Shaping a nanobody against a peptidyl-prolyl isomerase

We began with a 122-residue nanobody lying against a eukaryotic peptidyl-prolyl cis-trans isomerase, held mainly through its CDR3 loop. All structures and outcomes here were computed, so every statement about binding is a prediction from a modeled interface.

The target: MSVTLHTTRGDIKLEIFCESVPKTAENFLALCASDYYNGSPFHRMIPGFMVQTGSPASDPKSKTSASIYDTPNQLFEDEIRPALRHNARGIVSMANKGAHSNGSQFFITFAPAPHLDGKNTVFGKVLEGTEVLDELEKLEVDKKSRPKERVEIKDVTMHANPLAE

The starting binder: QVQLVESGGGLVQAGGSLRLSCAASGSDGIILSMGWYRQAPGKQRELVAVIAIDGKTEYADSVEGRSTISSDNAKNTVYLQLSSLKPEDTAVYYCNARVLRYSNLLDEDDYWGQGTQVTVSS

Structure prediction before any mutation:
């Protein structure tokens, strides 16, 4: 399955690994379908590492990370797969605050990050929009690595066929 | 888990110069910025200078034109050169690092050194 993130800097098309990481994929796709990510900023950008997003627009501090699941704090377990690694630019992975603390926040790698393997759930990859990643990596940031200009996910298009046009 | 070690403080005559150093160790993450703060007796801790991961710098007005912050990324070390020192610059100088730990991508942490005394005599 694939989705397109329509950002203020252009479109990024993602493949979502529904069969390998079904709980993570269900959460992500349900959040997309419910418009949860609409207006979500790219609130941290670190050149040579990653760009992070997925806190709801309703939280101006970008601290919220909550899943669809009815669990304490709305966090859920990791789905670590040895074949799914942070081994390239454009890997999509869950942000967390330790083991089994997945919510809504995720990041896209700018470079291999093997130190995250076994710790963060990889659940997708960029199919199209590498030029948008290049634009995000050039953003001016403050001393907390927050982009000074607001750049956000405007909305999400979900594609039923992974090869869909 | 990040440790910051300051050095280079001491007693100096008014009009003199000092170079402060701060070395960071023990990081399991990315240092987003490093900087220097100072606290005189009975006053609040205030910014002196900061350098971000992209090399951009910010200086307090009180040291503008007489200070330079720089980094040696290979050593995880930041330097503050202070010149034209005044008795008003007398304070404990603290190194700060803002760190994004790989084990917690949802927040940043501030780490502080023990401080180094700078005393400027008239």
């Amino acid at each position: 399955m694939s989705v397109t993130l329509h950002t203020t800097r252009g479109d990024i098309k993602l493949e979502i690994f529904c069969e390998s990481v079904p709980k993570t994929a269900e959460n992500f796709l349900a959040l997309c379908a419910s418009d949860y990510y609409n207006g979500s900023p790219f609130h941290r950008m670190i050149p040579g590492f990653m760009v992070q997003t997925g806190s709801p627009a309703s939280d101006p501090k970008s601290k919220t990370s909550a899943s669809i699941y009815d669990t304490p704090n709305q966090l859920f377990e990791d789905e670590i797969r040895p074949a799914l690694r942070h081994n390239a630019r454009g890997i999509v992975s869950m942000a967390n605050k330790g083991a089994h603390s997945n919510g809504s926040q995720f990041f896209i790698t700018f470079a291999p990050a093997p130190h995250l393997d076994g710790k963060n759930t990889v659940f997708g990859k960029v199919l199209e929009g590498t030029e948008v990643l290049d634009e995000l990596e050039k953003l001016e940031v403050d001393k907390k690595s927050r982009p000074k200009e607001r750049v956000e996910i405007k909305d999400v298009t979900m594609h039923a066929n992974p090869l869909a046009e | 888990q990040v440790q910051l070690v300051e050095s280079g403080g001491g007693l100096v005559q008014a009009g003199g110069s000092l170079r402060l150093s701060c070395a960071a160790s023990g990081s399991d993450g990315i240092i987003l910025s490093m900087g220097w703060y100072r606290q005189a007796p009975g006053k609040q801790r205030e910014l002196v200078a900061v350098i971000a991961i992209d090399g951009k710098t910010e200086y307090a007005d009180s040291v503008e034109g007489r200070s330079t912050i720089s980094s040696d990324n290979a050593k995880n070390t930041v330097y503050l050169q202070l010149s034209s020192l005044k008795p008003e610059d007398t304070a404990v100088y603290y190194c700060n690092a803002r760190v994004l730990r790989y084990s917690n991508l949802l927040d940043e942490d501030d780490y502080w050194g023990q401080g180094t005394q700078v005393t400027v005599s008239s």

Numbering runs sequentially along each chain, with no antibody scheme. In CDR3, the binder's Y102 rested on the target's F49, H115 and L116, while L105 and L106 lay around the target's A95 and N96. The binder's D107 and E108 formed salt bridges with the target's K63 and R44. CDR1 leaned on the target's I46, and CDR2 reached its E140. Each trial made swaps in the best design so far, the incumbent.

Trial 1 combined I30V and N104D. The binder's I30 touched the target's I46, and N104 lay against its K97. The variant was predicted to bind on par with the incumbent, which stayed. V30 kept I46 and added F49, while D104 still leaned on K97. Both swaps roughly preserved shape, which may be why the pair was tolerated.

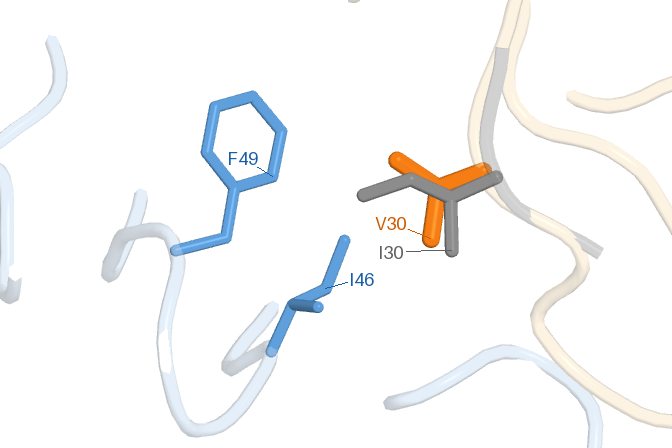
I30V beside the target's I46 and F49, with the old side chain gray, the new one orange and target residues blue. These views use one predicted model apiece and draw its polar contacts as dashes; some don't hold up in repeat predictions, and the text doesn't count them.

Trial 2 made I30V, K56R, E58D and L106F. I30 touched the target's I46, K56 paired with E140, E58 grazed K143, and L106 nestled among S65, A95, N96, K97 and Q105. Bearing these swaps, the binder was predicted to bind less strongly. F106 kept the same neighbors, but V30 traded I46 for F49, R56 turned to the backbone of V141, and D58 lost touch. The binder's D107 also let go of K63. Lost salt bridges may explain the decline, though no one swap could be blamed.

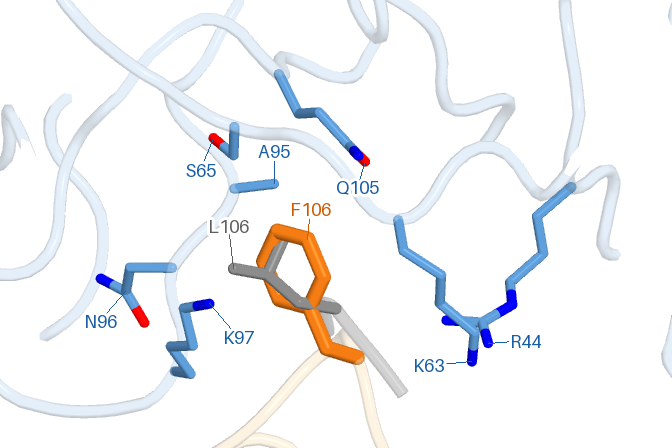
L106F among the target's R44, K63, S65, A95, N96, K97 and Q105.

Trial 3 was L32W, at a CDR1 leucine touching the target's I46 and K144. The change sharply decreased the computed affinity. No reliable pose emerged, so there were no new contacts to read. Perhaps the broad tryptophan ring could not fit a space suited to leucine.

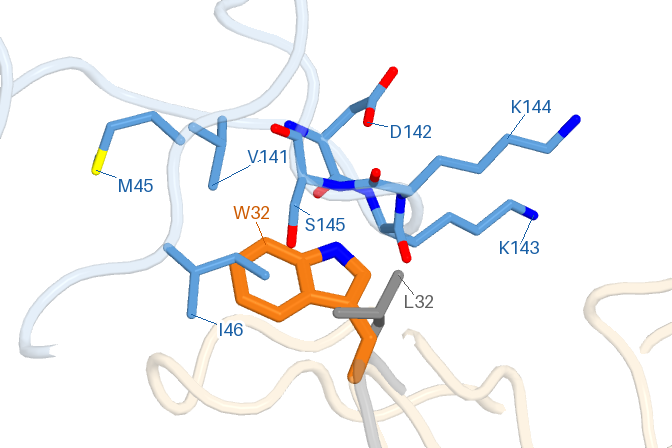
L32W overlaid on the earlier pose, near the target's I46 and residues V141 to S145.

Trial 4 paired R98E with L105I. R98 lay on the target's K144, close to the like charge of K143. L105 touched A95 and F107, its backbone hydrogen-bonding to R44, Q52 and N96. This variant was a stronger predicted binder and became the incumbent. I105 kept leucine's contacts, E98 still lay on K144, and the binder's E108 gained a salt bridge to that lysine. Relief of repulsion beside the lysines was a plausible reason, although this trial alone could not separate the swaps.

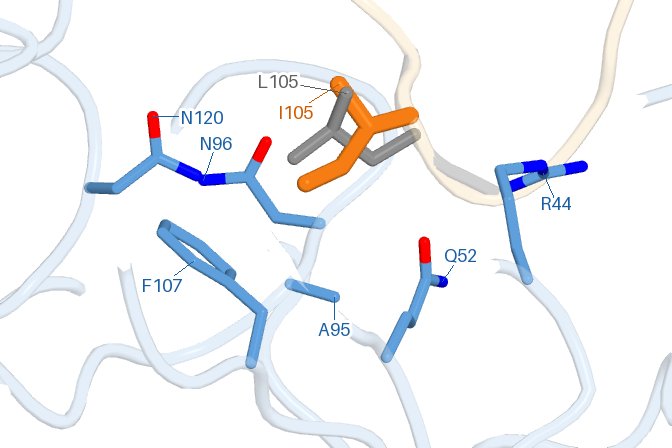
L105I with the target's R44, Q52, A95, N96, F107 and N120.

Trial 5 tried N104D alone, at the asparagine resting on the target's K97. It was predicted to make the binder far looser than the incumbent, and the model could not place it with confidence. An acid beside a lysine looks attractive, and the same swap was tolerated in trial 1. The contacts did not explain the difference; the surrounding sequence, now including E98 and I105, may have mattered.

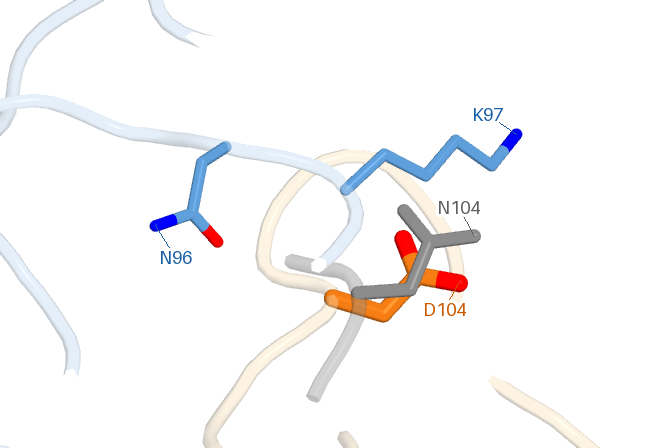
N104D beside the target's N96 and K97.

Trial 6 joined N104D to L106G, changing both the neighbor of the target's K97 and the leucine spanning S65, Q105 and A95 to K97. This variant was expected to bind far more weakly, and it had no dependable pose. Glycine removes a side chain and loosens the backbone, but N104D alone had already done comparable damage, so its share was unclear.

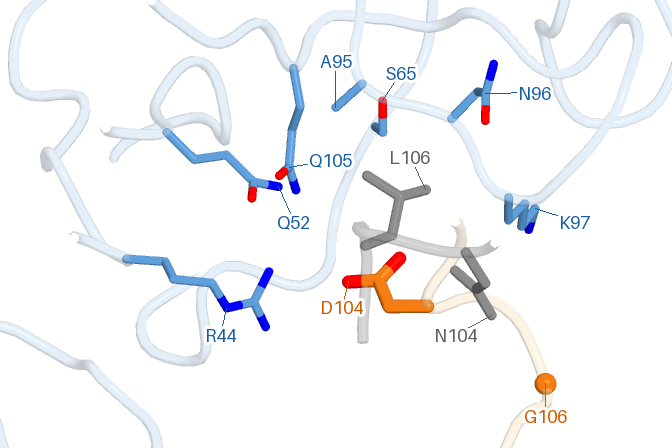
L106G and N104D overlaid on the earlier pose, with target residues including S65, N96, K97 and Q105.

Trial 7 made only L106A, at that same leucine. The variant was predicted to show much weaker binding than the incumbent, and its placement was uncertain. Here the loss belonged to one position. A methyl group probably could not fill the space that leucine occupied between the target's loops.

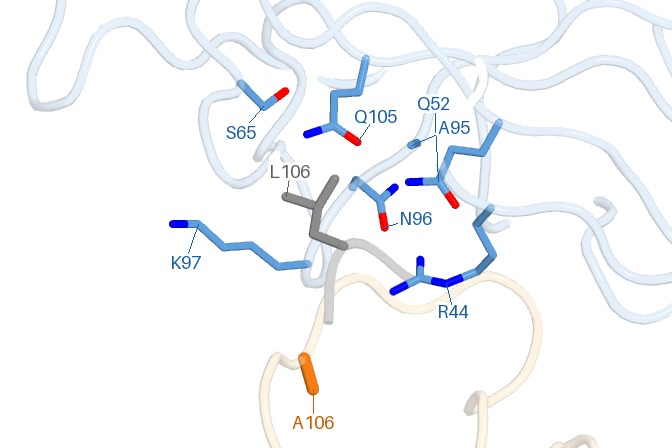
L106A overlaid on the earlier pose, with target residues including S65, A95, K97 and Q105.

Trial 8 was L100Q, at a CDR3 leucine lying against the target's R44. With this swap, the binder was predicted to hold on far less strongly, and no convincing complex formed. An arginine's carbon chain and flat charged group can support nonpolar packing, and a polar amide may have been a poor substitute there.

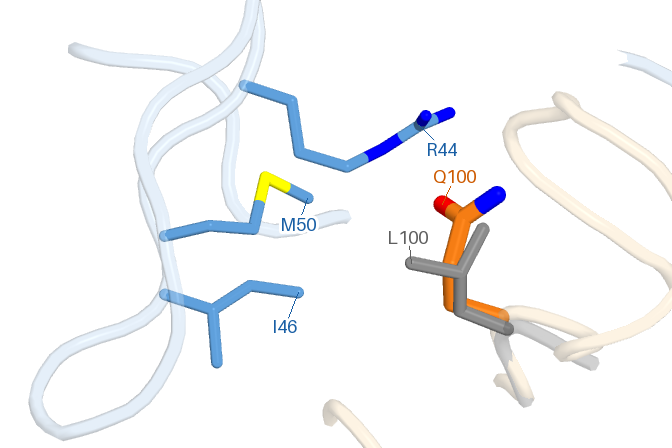
L100Q overlaid on the earlier pose, near the target's R44, I46 and M50.

Trial 9 brought together V50E, Y102V, I105Q and L106G. V50 touched the target's K143, Y102 covered F49, H115 and L116, I105 met A95 and F107, and L106 lay along N96 and K97. The changes greatly decreased the modeled affinity and left no trustworthy pose. Much of CDR3's nonpolar surface vanished at once, a likely cause that could not be assigned to one swap.

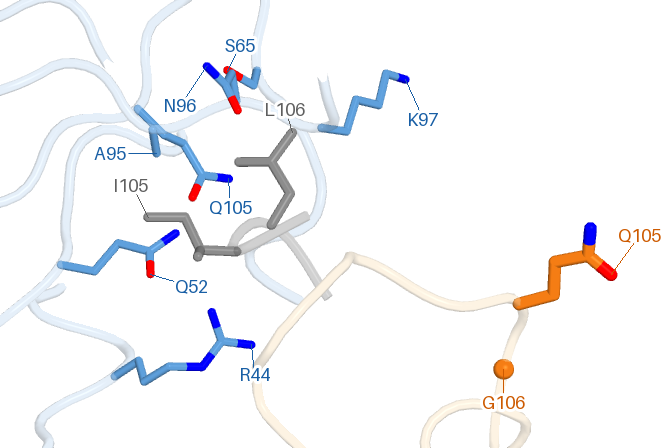
I105Q and L106G overlaid on the earlier pose, with target residues including R44, Q52, A95 and N96.

Trial 10 made L32Q, V50W, L106T and E108Q. L32 now touched the target's I46, K144 and S145, V50 met K143, L106 sat by K97 and Q105, and E108 bridged R44 and K144. This variant was a far weaker predicted binder, without a settled pose. Two leucines had turned polar, a valine had grown bulky and a paired charge was gone; any of these could have contributed.

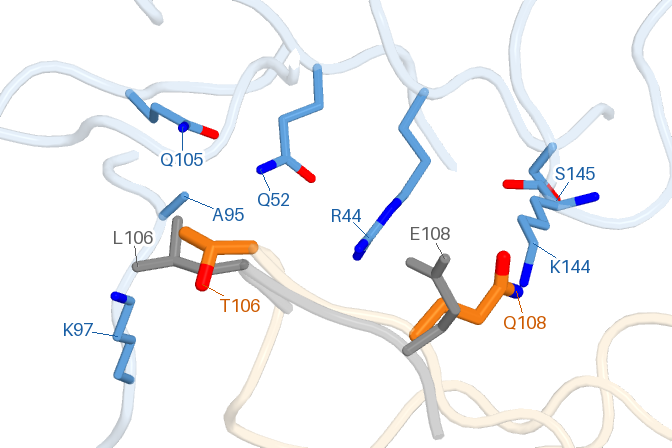
L106T and E108Q with target residues including R44, K97, Q105 and K144.

Trial 11 was L32I, at the leucine against the target's I46, K144 and S145. It made the binder much looser in the prediction, and the model found no firm placement. Isoleucine matches leucine in size but branches nearer the backbone. Taken with L32W, this suggested that the position needed leucine's particular shape, beyond simple hydrophobicity.

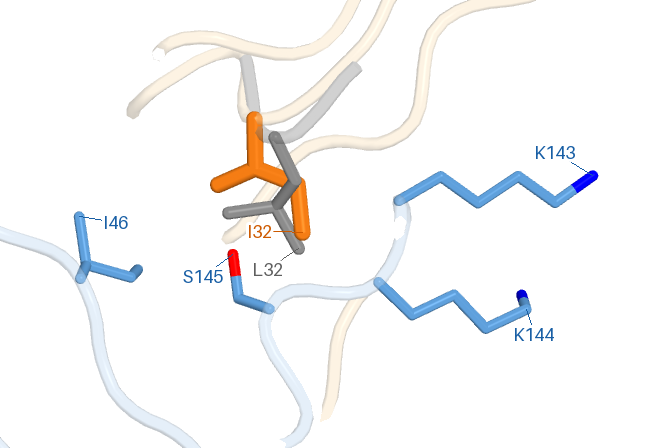
L32I beside the target's I46, K143, K144 and S145.

Trial 12 combined D54N, Y102V, N104H and L106M. D54 only brushed the target's E140 and V141, Y102 lay on F49, H115 and L116, and N104 and L106 both touched K97. Far weaker binding was predicted for this variant, whose pose was unresolved. Losing the tyrosine ring against a largely nonpolar patch was a reasonable suspect, but Y102V was never tried alone.

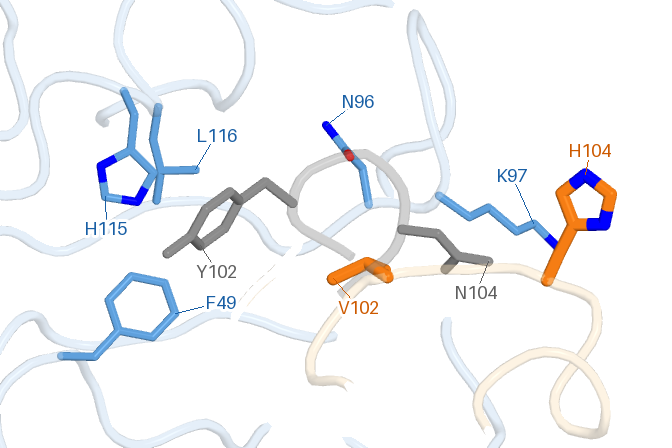
Y102V and N104H overlaid on the earlier pose, with the target's F49, N96, K97, H115 and L116.

Trial 13 was I105L, restoring the original residue where isoleucine touched the target's A95 and F107. The variant was predicted to bind more strongly, and it became the incumbent. Its contacts, including the backbone hydrogen bonds, were unchanged and so offered no explanation, though leucine might fit more comfortably. This design differed from the start only by R98E, which pointed to that swap as the source of the gain in trial 4.

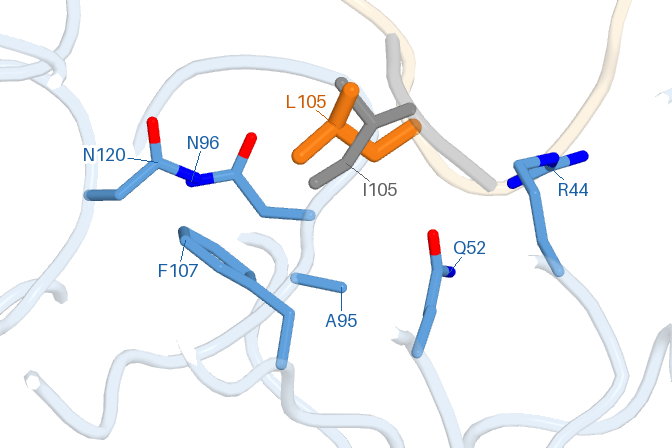
I105L with the target's R44, Q52, A95, N96, F107 and N120.

Trial 14 made A52P, E98G, D107S and E108L. A52 skimmed the target's D142, E98 lay on K143 and K144, D107 paired with K63, and E108 paired with R44 and K144. Bearing these swaps, the binder was expected to bind less strongly. P52 reached K143 and L108 still touched R44 and K144, but G98 made no lasting contact and S107 merely grazed R44. The binder's I30 also slipped off I46, and L32 off K144 and S145. Removing acids from this basic surface probably cost both salt bridges and packing.

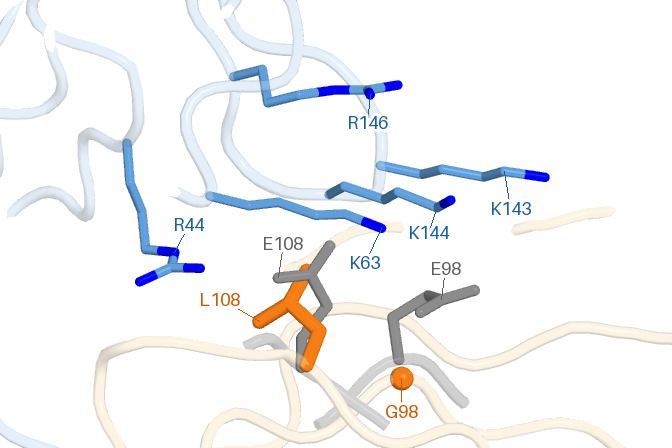
E108L and E98G with the target's R44, K63, K143, K144 and R146.

Trial 15 brought D28I, E98I, R101F and N104D. D28 and R101 had no stable target contact, E98 lay on the target's K143 and K144, and N104 on K97. The changes increased the predicted affinity, giving a new incumbent. I98 stayed against both lysines and D104 against K97, while I28 and F101 still made no stable contact. Elsewhere, the binder's I30 gained F49, and D54 hydrogen-bonded to the backbone of V141. Isoleucine may have suited the lysines' carbon chains, but no swap could be credited individually.

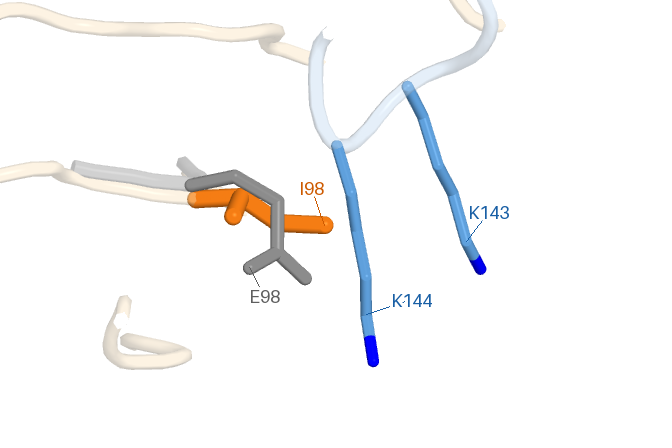
E98I against the target's K143 and K144.

That design was the overall best. It differed from the start by D28I, R98I, R101F and N104D, and was predicted to bind far better, with a confidently modeled interface.

The final binder: QVQLVESGGGLVQAGGSLRLSCAASGSIGIILSMGWYRQAPGKQRELVAVIAIDGKTEYADSVEGRSTISSDNAKNTVYLQLSSLKPEDTAVYYCNAIVLFYSDLLDEDDYWGQGTQVTVSS

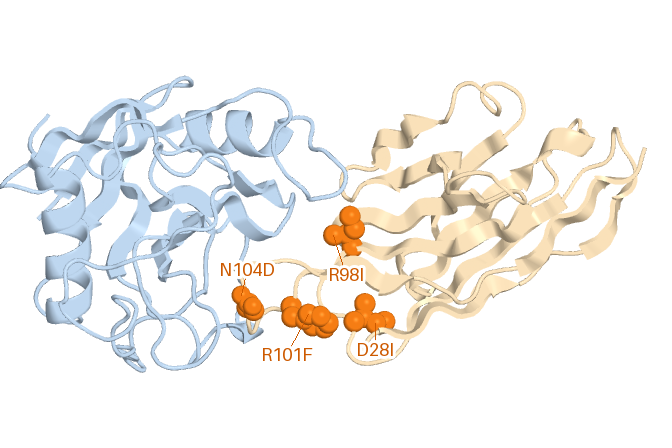
The final complex, with the target pale blue, the binder pale orange and side chains that differ from the start as orange spheres.

For this target, the predictions favored a CDR3 rich in nonpolar contacts: leucine at 100 against the target's R44, leucine at 105 on A95 and F107 with its backbone hydrogen bonds intact, and leucine at 106 between S65, K97 and Q105. In CDR1, they favored leucine at 32 against I46 and K144. On weaker evidence, from combined swaps, they also favored tyrosine at 102 on the F49 patch and acids at 107 and 108 facing K63, R44 and K144.

Beside the target's K143 and K144, position 98 did better with glutamate than arginine, and the best design carried isoleucine there. The predictions argued against a positive charge at 98, a small side chain at 106, glutamine at 100, and extra bulk or early branching at 32. Aspartate at 104 depended on its context, so it would need checking in each new background.